# Replacements in an antibody Fv modelled against a group II intron maturase-specific domain-containing protein

The target was a group II intron maturase-specific domain-containing protein from *Pasteuria penetrans*.

Target sequence: MGFVPAISQKSKSKIARQVGKLGIPSRVGIDLEEIANLLHAKLMGWLTYYGAFYPSAIRSFLRDHIDQVLARWATKKYKKLNNWKKALRWVRYIRGKYRRLFVHWHLNRTRS

Starting Fv: VH: QVQLQQPGSELVRPGASVKLSCKASGYSLSYVYIHWVKQRPGQGLEWIGNIYYYRGNTNYNEKFKRKATLTVDTSSNTAYMELSSLTSEDSAVYFCTVLGFKYWGQGTSVTVSS VL: DVVMTQTPLSLPVSLGDQASISCRSSQSLLDFDGENKLHWYLQKPGQSPKLLIYKVSNRASGVPDRFSGSGSGTDFTLKISRVEAEDLGVYFCSQHDFYTATFGGGTKLEIK

All structures were predicted and all outcomes came from comparing the modelled interfaces, so nothing here was measured.

## L:D31Y

For the L:D31Y mutant, predicted affinity declined steeply from that of the starting design. (H: and L: mark the binder's heavy and light chains, each numbered sequentially, and unprefixed residues belong to the target.) In CDR-L1, the aspartate had hydrogen-bonded to Y93, rested against it and formed a salt bridge with K97, both on a target helix. With tyrosine, no reliable complex could be modelled. Exchanging a small anion for a large neutral ring may have crowded the site as well as removing the charge, and the replacement was discarded.

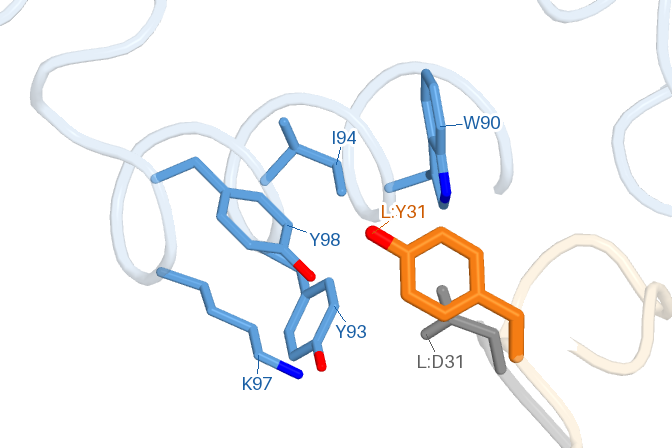
L:D31Y is shown near target W90, Y93, I94, K97 and Y98, with the old side chain in gray, the new one in orange and the target's residues in blue. Only one of the repeated predictions is pictured each time, with dashes for its possible hydrogen bonds; the text counts only contacts that most of the models share.

## H:Y33F

After H:Y33F, the binder showed predicted parity with the running best. This CDR-H1 residue hydrogen-bonded to E33 through its backbone, and phenylalanine preserved that bond. The new ring also lay against L101, and H:Y53 gained a hydrogen bond to H40, without a net benefit. The tyrosine hydroxyl therefore seemed dispensable, but the running best stayed as it was.

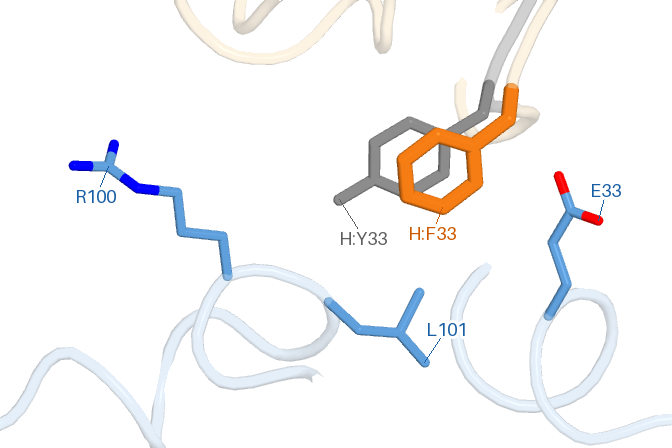
H:Y33F is shown with target E33, R100 and L101.

## L:F32W

The L:F32W mutant was predicted to be a far worse binder than the running best. The CDR-L1 phenylalanine had packed against R89, W90 and Y93, whereas the tryptophan mutant could not be placed on the target with confidence. Both side chains are aromatic, so the greater bulk of the indole was a plausible cause. Phenylalanine was retained.

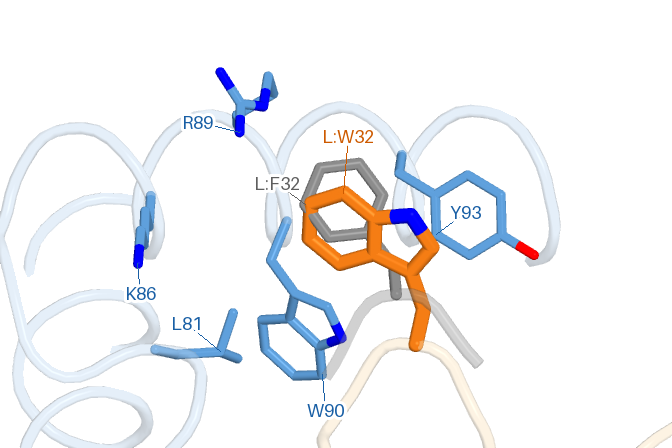
L:F32W is shown with target L81, K86, R89, W90 and Y93.

## H:Y27Q and L:F32M

With H:Y27Q and L:F32M together, computed affinity held steady. In CDR-H1, H:Y27 had packed against N37 and hydrogen-bonded to it, while glutamine only grazed it. The flexible methionine covered the same R89, W90 and Y93 surface as phenylalanine.

Elsewhere, H:Y54 gained packing with V103, H:R55 with H106 and L:D33 with W90. L:D31 lost its Y93 packing and K97 salt bridge, and L:D97 its hydrogen bond to Y98. Gains and losses may have cancelled, and neither replacement was carried forward.

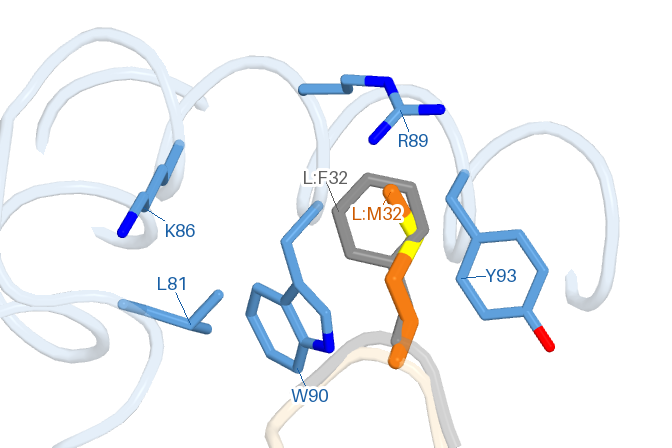
L:F32M is shown with target L81, K86, R89, W90 and Y93.

## H:R55I and H:L99H

After H:R55I and H:L99H, the binder showed a large predicted loss in affinity relative to the running best. H:R55 in CDR-H2 had made no consistent target contact, and H:L99 in CDR-H3 had only brushed E33 and E34. The double mutant yielded no dependable pose, which such sparse contacts did not explain. Either replacement might have disturbed the binder's own loops, and both were dropped.

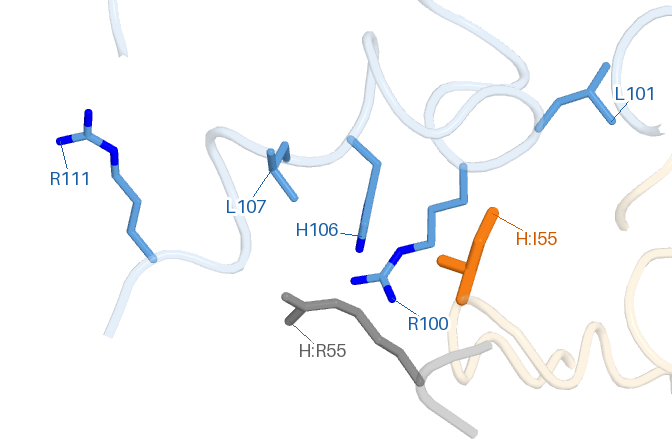
H:R55I is shown with target R100, L101, H106, L107 and R111.

## H:G100A

The H:G100A mutant was modelled as about as good a binder as the running best. Glycine and alanine at this CDR-H3 position both made only glancing contact with E33, so the added methyl group found little to do. In the other chain, L:D31 lost its packing on Y93 and its salt bridge with K97, suggesting that these particular contacts were not indispensable. Glycine stayed.

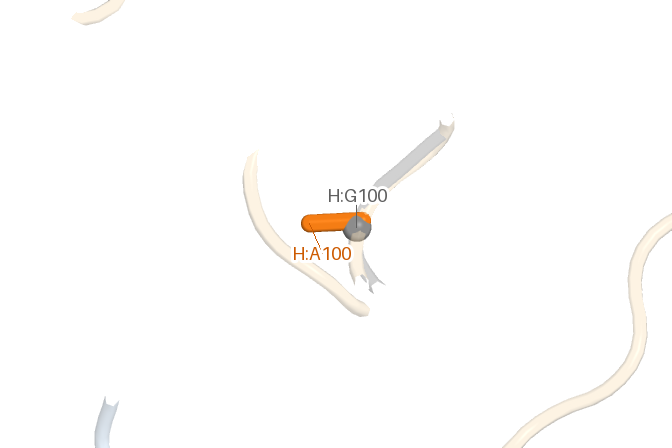
H:G100A is shown with no target residue near enough to be drawn.

## L:G34L

For the L:G34L mutant, predicted affinity improved. The CDR-L1 glycine had scarcely reached K80, but leucine packed against Y78 and L81 in a target loop and against W90 in a helix. These residues offered a hydrophobic patch that glycine, having no side chain, could not cover. Burying it probably outweighed the loss of L:D33 packing on Y78 and of the hydrogen bond from L:D97 to Y98. The mutant became the running best.

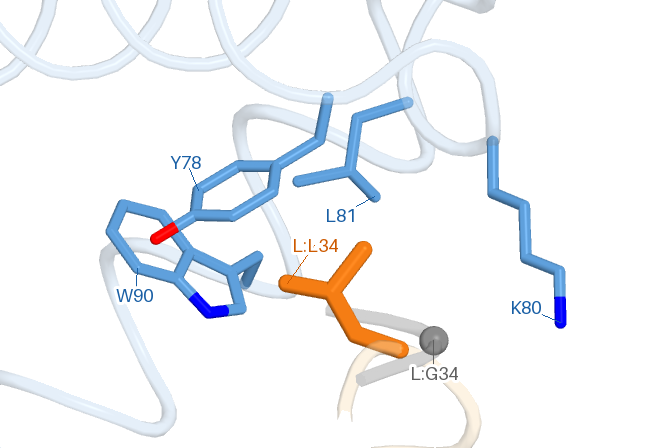
L:G34L is shown with target Y78, K80, L81 and W90.

## H:Y33R and H:T58S

After H:Y33R and H:T58S, the binder showed a predicted loss in affinity relative to the running best. Arginine traded the backbone hydrogen bond to E33 for a salt bridge with the same residue. In CDR-H2, serine made a backbone hydrogen bond to R100, which threonine had hardly touched.

The binder also shifted on the target. H:R55 paired with E33, and H:Y52 gained packing on E33 and a hydrogen bond to N37. However, H:Y31 no longer packed on H40, L:L34 left Y78, and L:D31 lost its K97 salt bridge. The new polar contacts apparently did not repay the disruption, although the loss could not be assigned to either replacement alone. Neither was kept.

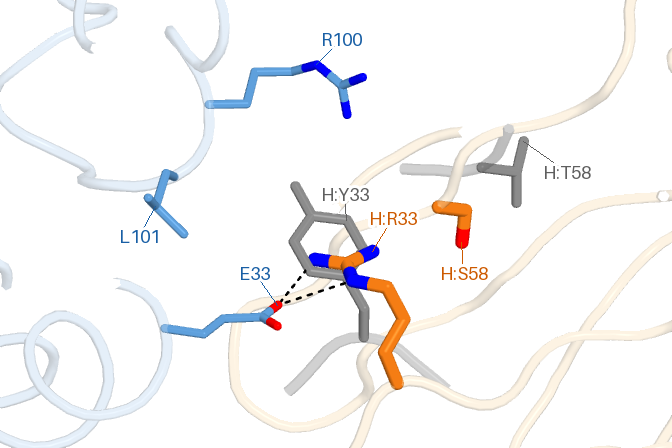
H:Y33R and H:T58S are shown with target E33, R100 and L101.

## H:Y31N

The H:Y31N mutant was predicted to bind worse than the running best. The CDR-H1 tyrosine had packed on the helical residues N37 and H40 and made a backbone hydrogen bond to N37. Asparagine still touched both, but hydrogen-bonded to the backbone of A36 instead. H:Y54 gained packing on L107, while L:D31 lost hold of Y93 and L:F32 of R89. A small amide may have covered the helix less well than a broad ring, though the distant losses could also have contributed. Tyrosine remained.

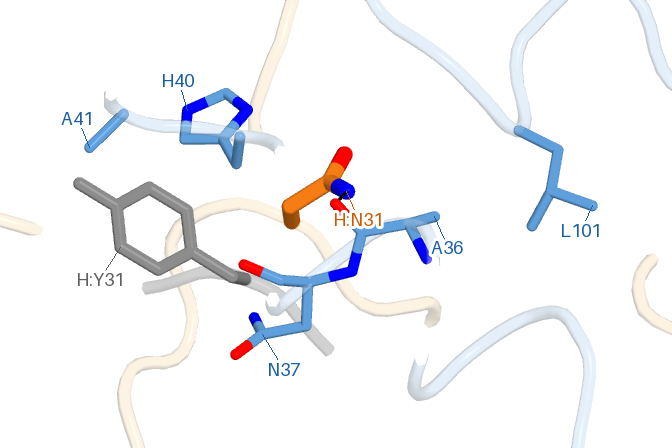
H:Y31N is shown with target A36, N37, H40, A41 and L101.

## H:Y52R

With H:Y52R, computed affinity rose. The CDR-H2 tyrosine had hydrogen-bonded to H40, whereas arginine bonded to the backbone of the target loop at R100 and L101. H:Y33 also gained packing on E33. Arginine is long and carries several hydrogen-bond donors, which suits it to exposed backbone carbonyls. That fit probably explained why a cation was favored even beside the positively charged R100. The replacement joined L:G34L in the running best.

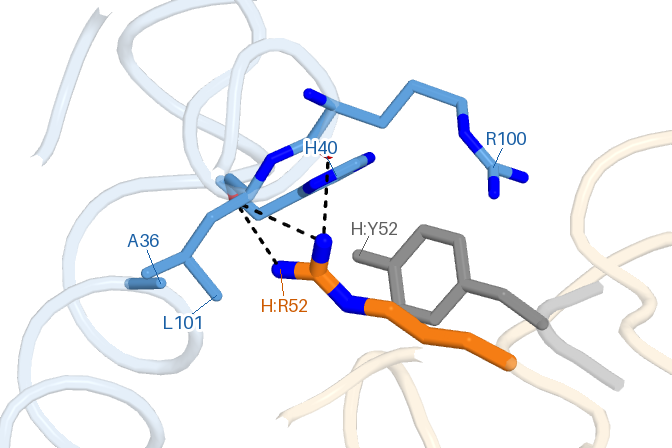
H:Y52R is shown with target A36, H40, R100 and L101.

## H:N57E and L:L30D

After H:N57E and L:L30D, the binder showed a predicted gain in affinity over the running best. In CDR-H2, H:N57 had by this stage only skimmed R100, but glutamate lay along it and formed a salt bridge. In CDR-L1, L:L30 had lacked any steady contact, but aspartate packed on Y93, hydrogen-bonded to it and paired with K97.

L:D30 thus took over the contacts of L:D31, which lost them. L:D33 also gained a salt bridge with K97, and both L:F32 and L:D33 made backbone hydrogen bonds to W90. Each new carboxylate met a basic target residue, a likely source of the gain, but their separate contributions were unknown. Both were carried forward.

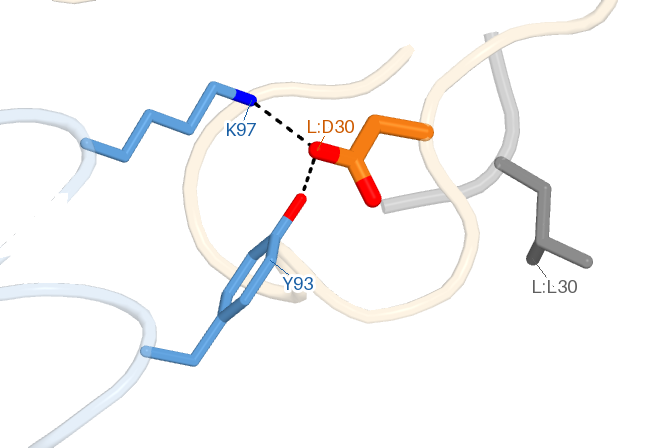
L:L30D is shown with target Y93 and K97.

## H:S28N

The H:S28N mutant was expected to bind about as well as the running best. The CDR-H1 serine had no lasting target contact, and asparagine only just reached N37. H:V32 gained packing on E33 and N37 to no evident advantage. The position appeared peripheral, and serine was kept.

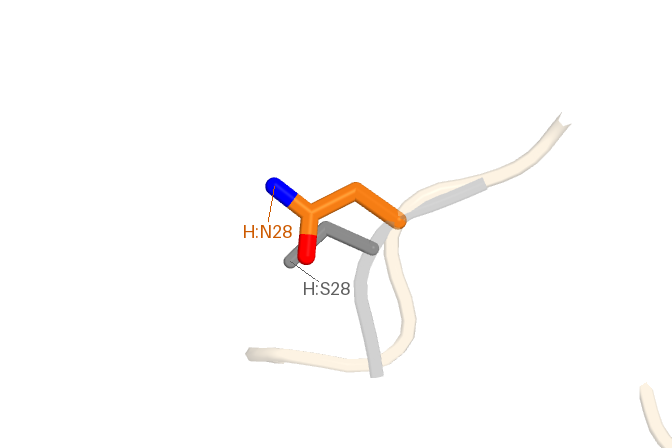
H:S28N is shown with no target residue within drawing range.

## L:F32Q

For the L:F32Q mutant, predicted affinity was essentially unchanged. Like phenylalanine in the running best, glutamine packed on Y93 and hydrogen-bonded to W90 through its backbone. Taken with the earlier methionine and tryptophan mutants, this suggested that the position needed no aromatic ring but had a limit on bulk. The replacement was not adopted.

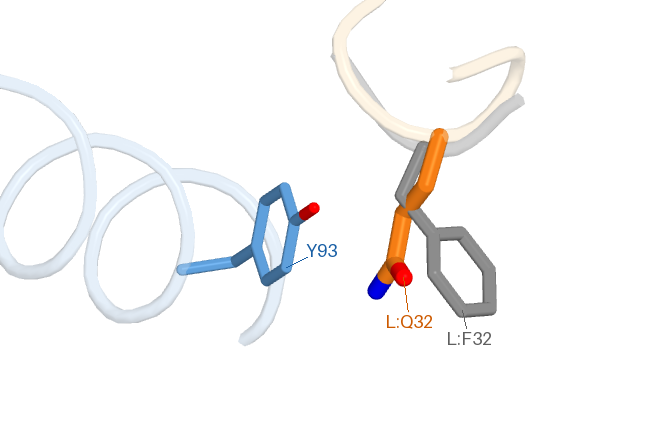
L:F32Q is shown with target Y93.

## L:N36I

After L:N36I, the binder showed a predicted drop in affinity from the running best. The CDR-L1 asparagine had hydrogen-bonded to Y98, a bond that the isoleucine side chain cannot make, and the new residue found no stable contact. The interactions with Y93 and K97 also passed from L:D30 back to L:D31. The asparagine may therefore have helped to position the loop, and it was retained.

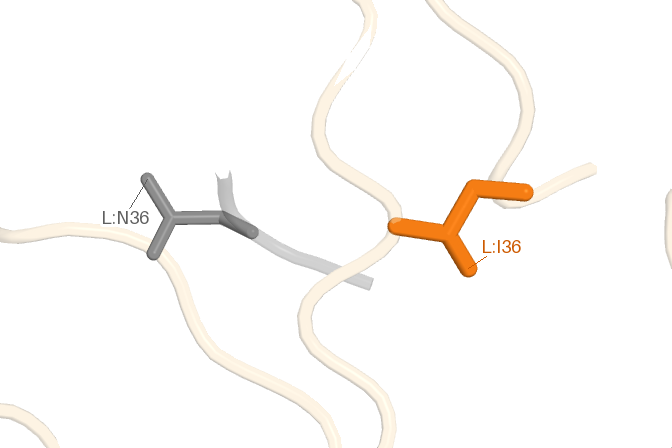
L:N36I is shown with the old binder laid onto the new pose and no target residue close enough to be drawn.

## H:S30T

The H:S30T mutant was modelled as an equally good binder, or nearly so, compared with the running best. Neither serine nor threonine at this CDR-H1 position engaged the target consistently, in keeping with a neutral result. The running best was unchanged.

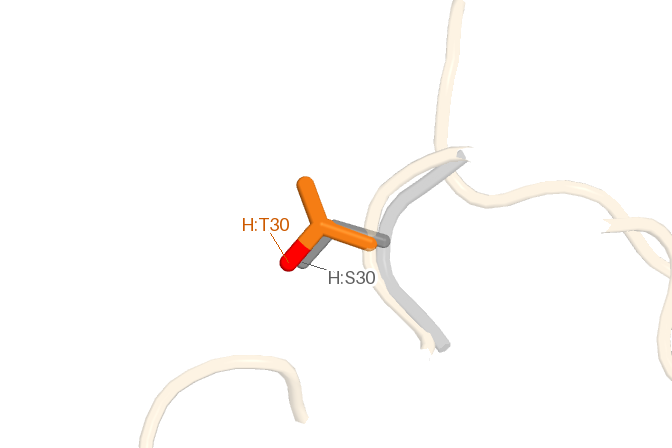
H:S30T is shown with no target residue near enough to appear.

## The final design

The best design overall carried L:G34L, H:Y52R, H:N57E and L:L30D. It was predicted to bind far better than the starting Fv, and its interface was modelled with confidence.

Final Fv: VH: QVQLQQPGSELVRPGASVKLSCKASGYSLSYVYIHWVKQRPGQGLEWIGNIRYYRGETNYNEKFKRKATLTVDTSSNTAYMELSSLTSEDSAVYFCTVLGFKYWGQGTSVTVSS VL: DVVMTQTPLSLPVSLGDQASISCRSSQSLDDFDLENKLHWYLQKPGQSPKLLIYKVSNRASGVPDRFSGSGSGTDFTLKISRVEAEDLGVYFCSQHDFYTATFGGGTKLEIK

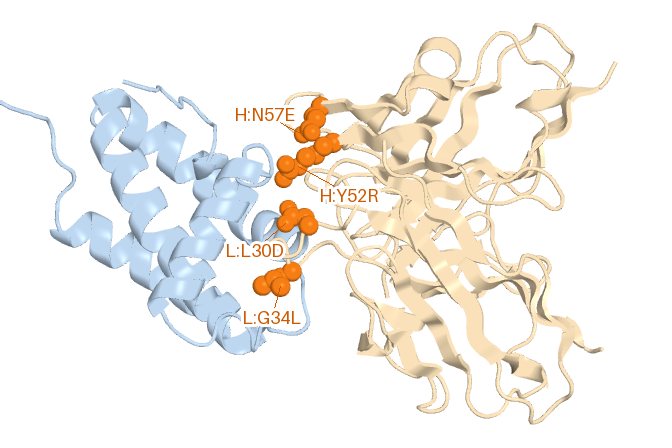
The whole final complex is shown with the target in pale blue, the binder in pale orange and the side chains that differ from the start as orange spheres.

## What the target wants from a binder

On the light-chain side, the predictions favored a hydrophobic side chain such as L:L34 against Y78, L81 and W90. They also favored carboxylates near K97, supplied by L:D30 and L:D33, and a hydrogen-bonding partner for Y98 at L:N36. L:F32 lay on Y93, where a flexible side chain of moderate size also served. L:F98 and L:Y99 added aromatic packing around Y98, although they were never varied.

On the heavy-chain side, the predictions favored a long hydrogen-bond donor, H:R52, for the backbone of R100 and L101. An acid, H:E57, complemented the R100 side chain, though it was only tested together with L:L30D. A broad ring at H:Y31 was preferred against N37 and H40, and the unvaried H:Y54 covered H40, M44, V103 and H106. H:Y33 held E33 through its backbone and did not need its hydroxyl.

The predictions argued against bulkier rings at L:D31 and L:F32, a small amide at H:Y31 and a nonpolar residue at L:N36. They also disfavored the pair H:R55I and H:L99H, and the pair H:Y33R and H:T58S, whose new salt bridges came with a shifted pose and lost packing. Conservative changes at the margins, at H:S28, H:S30 and H:G100, brought no predicted benefit.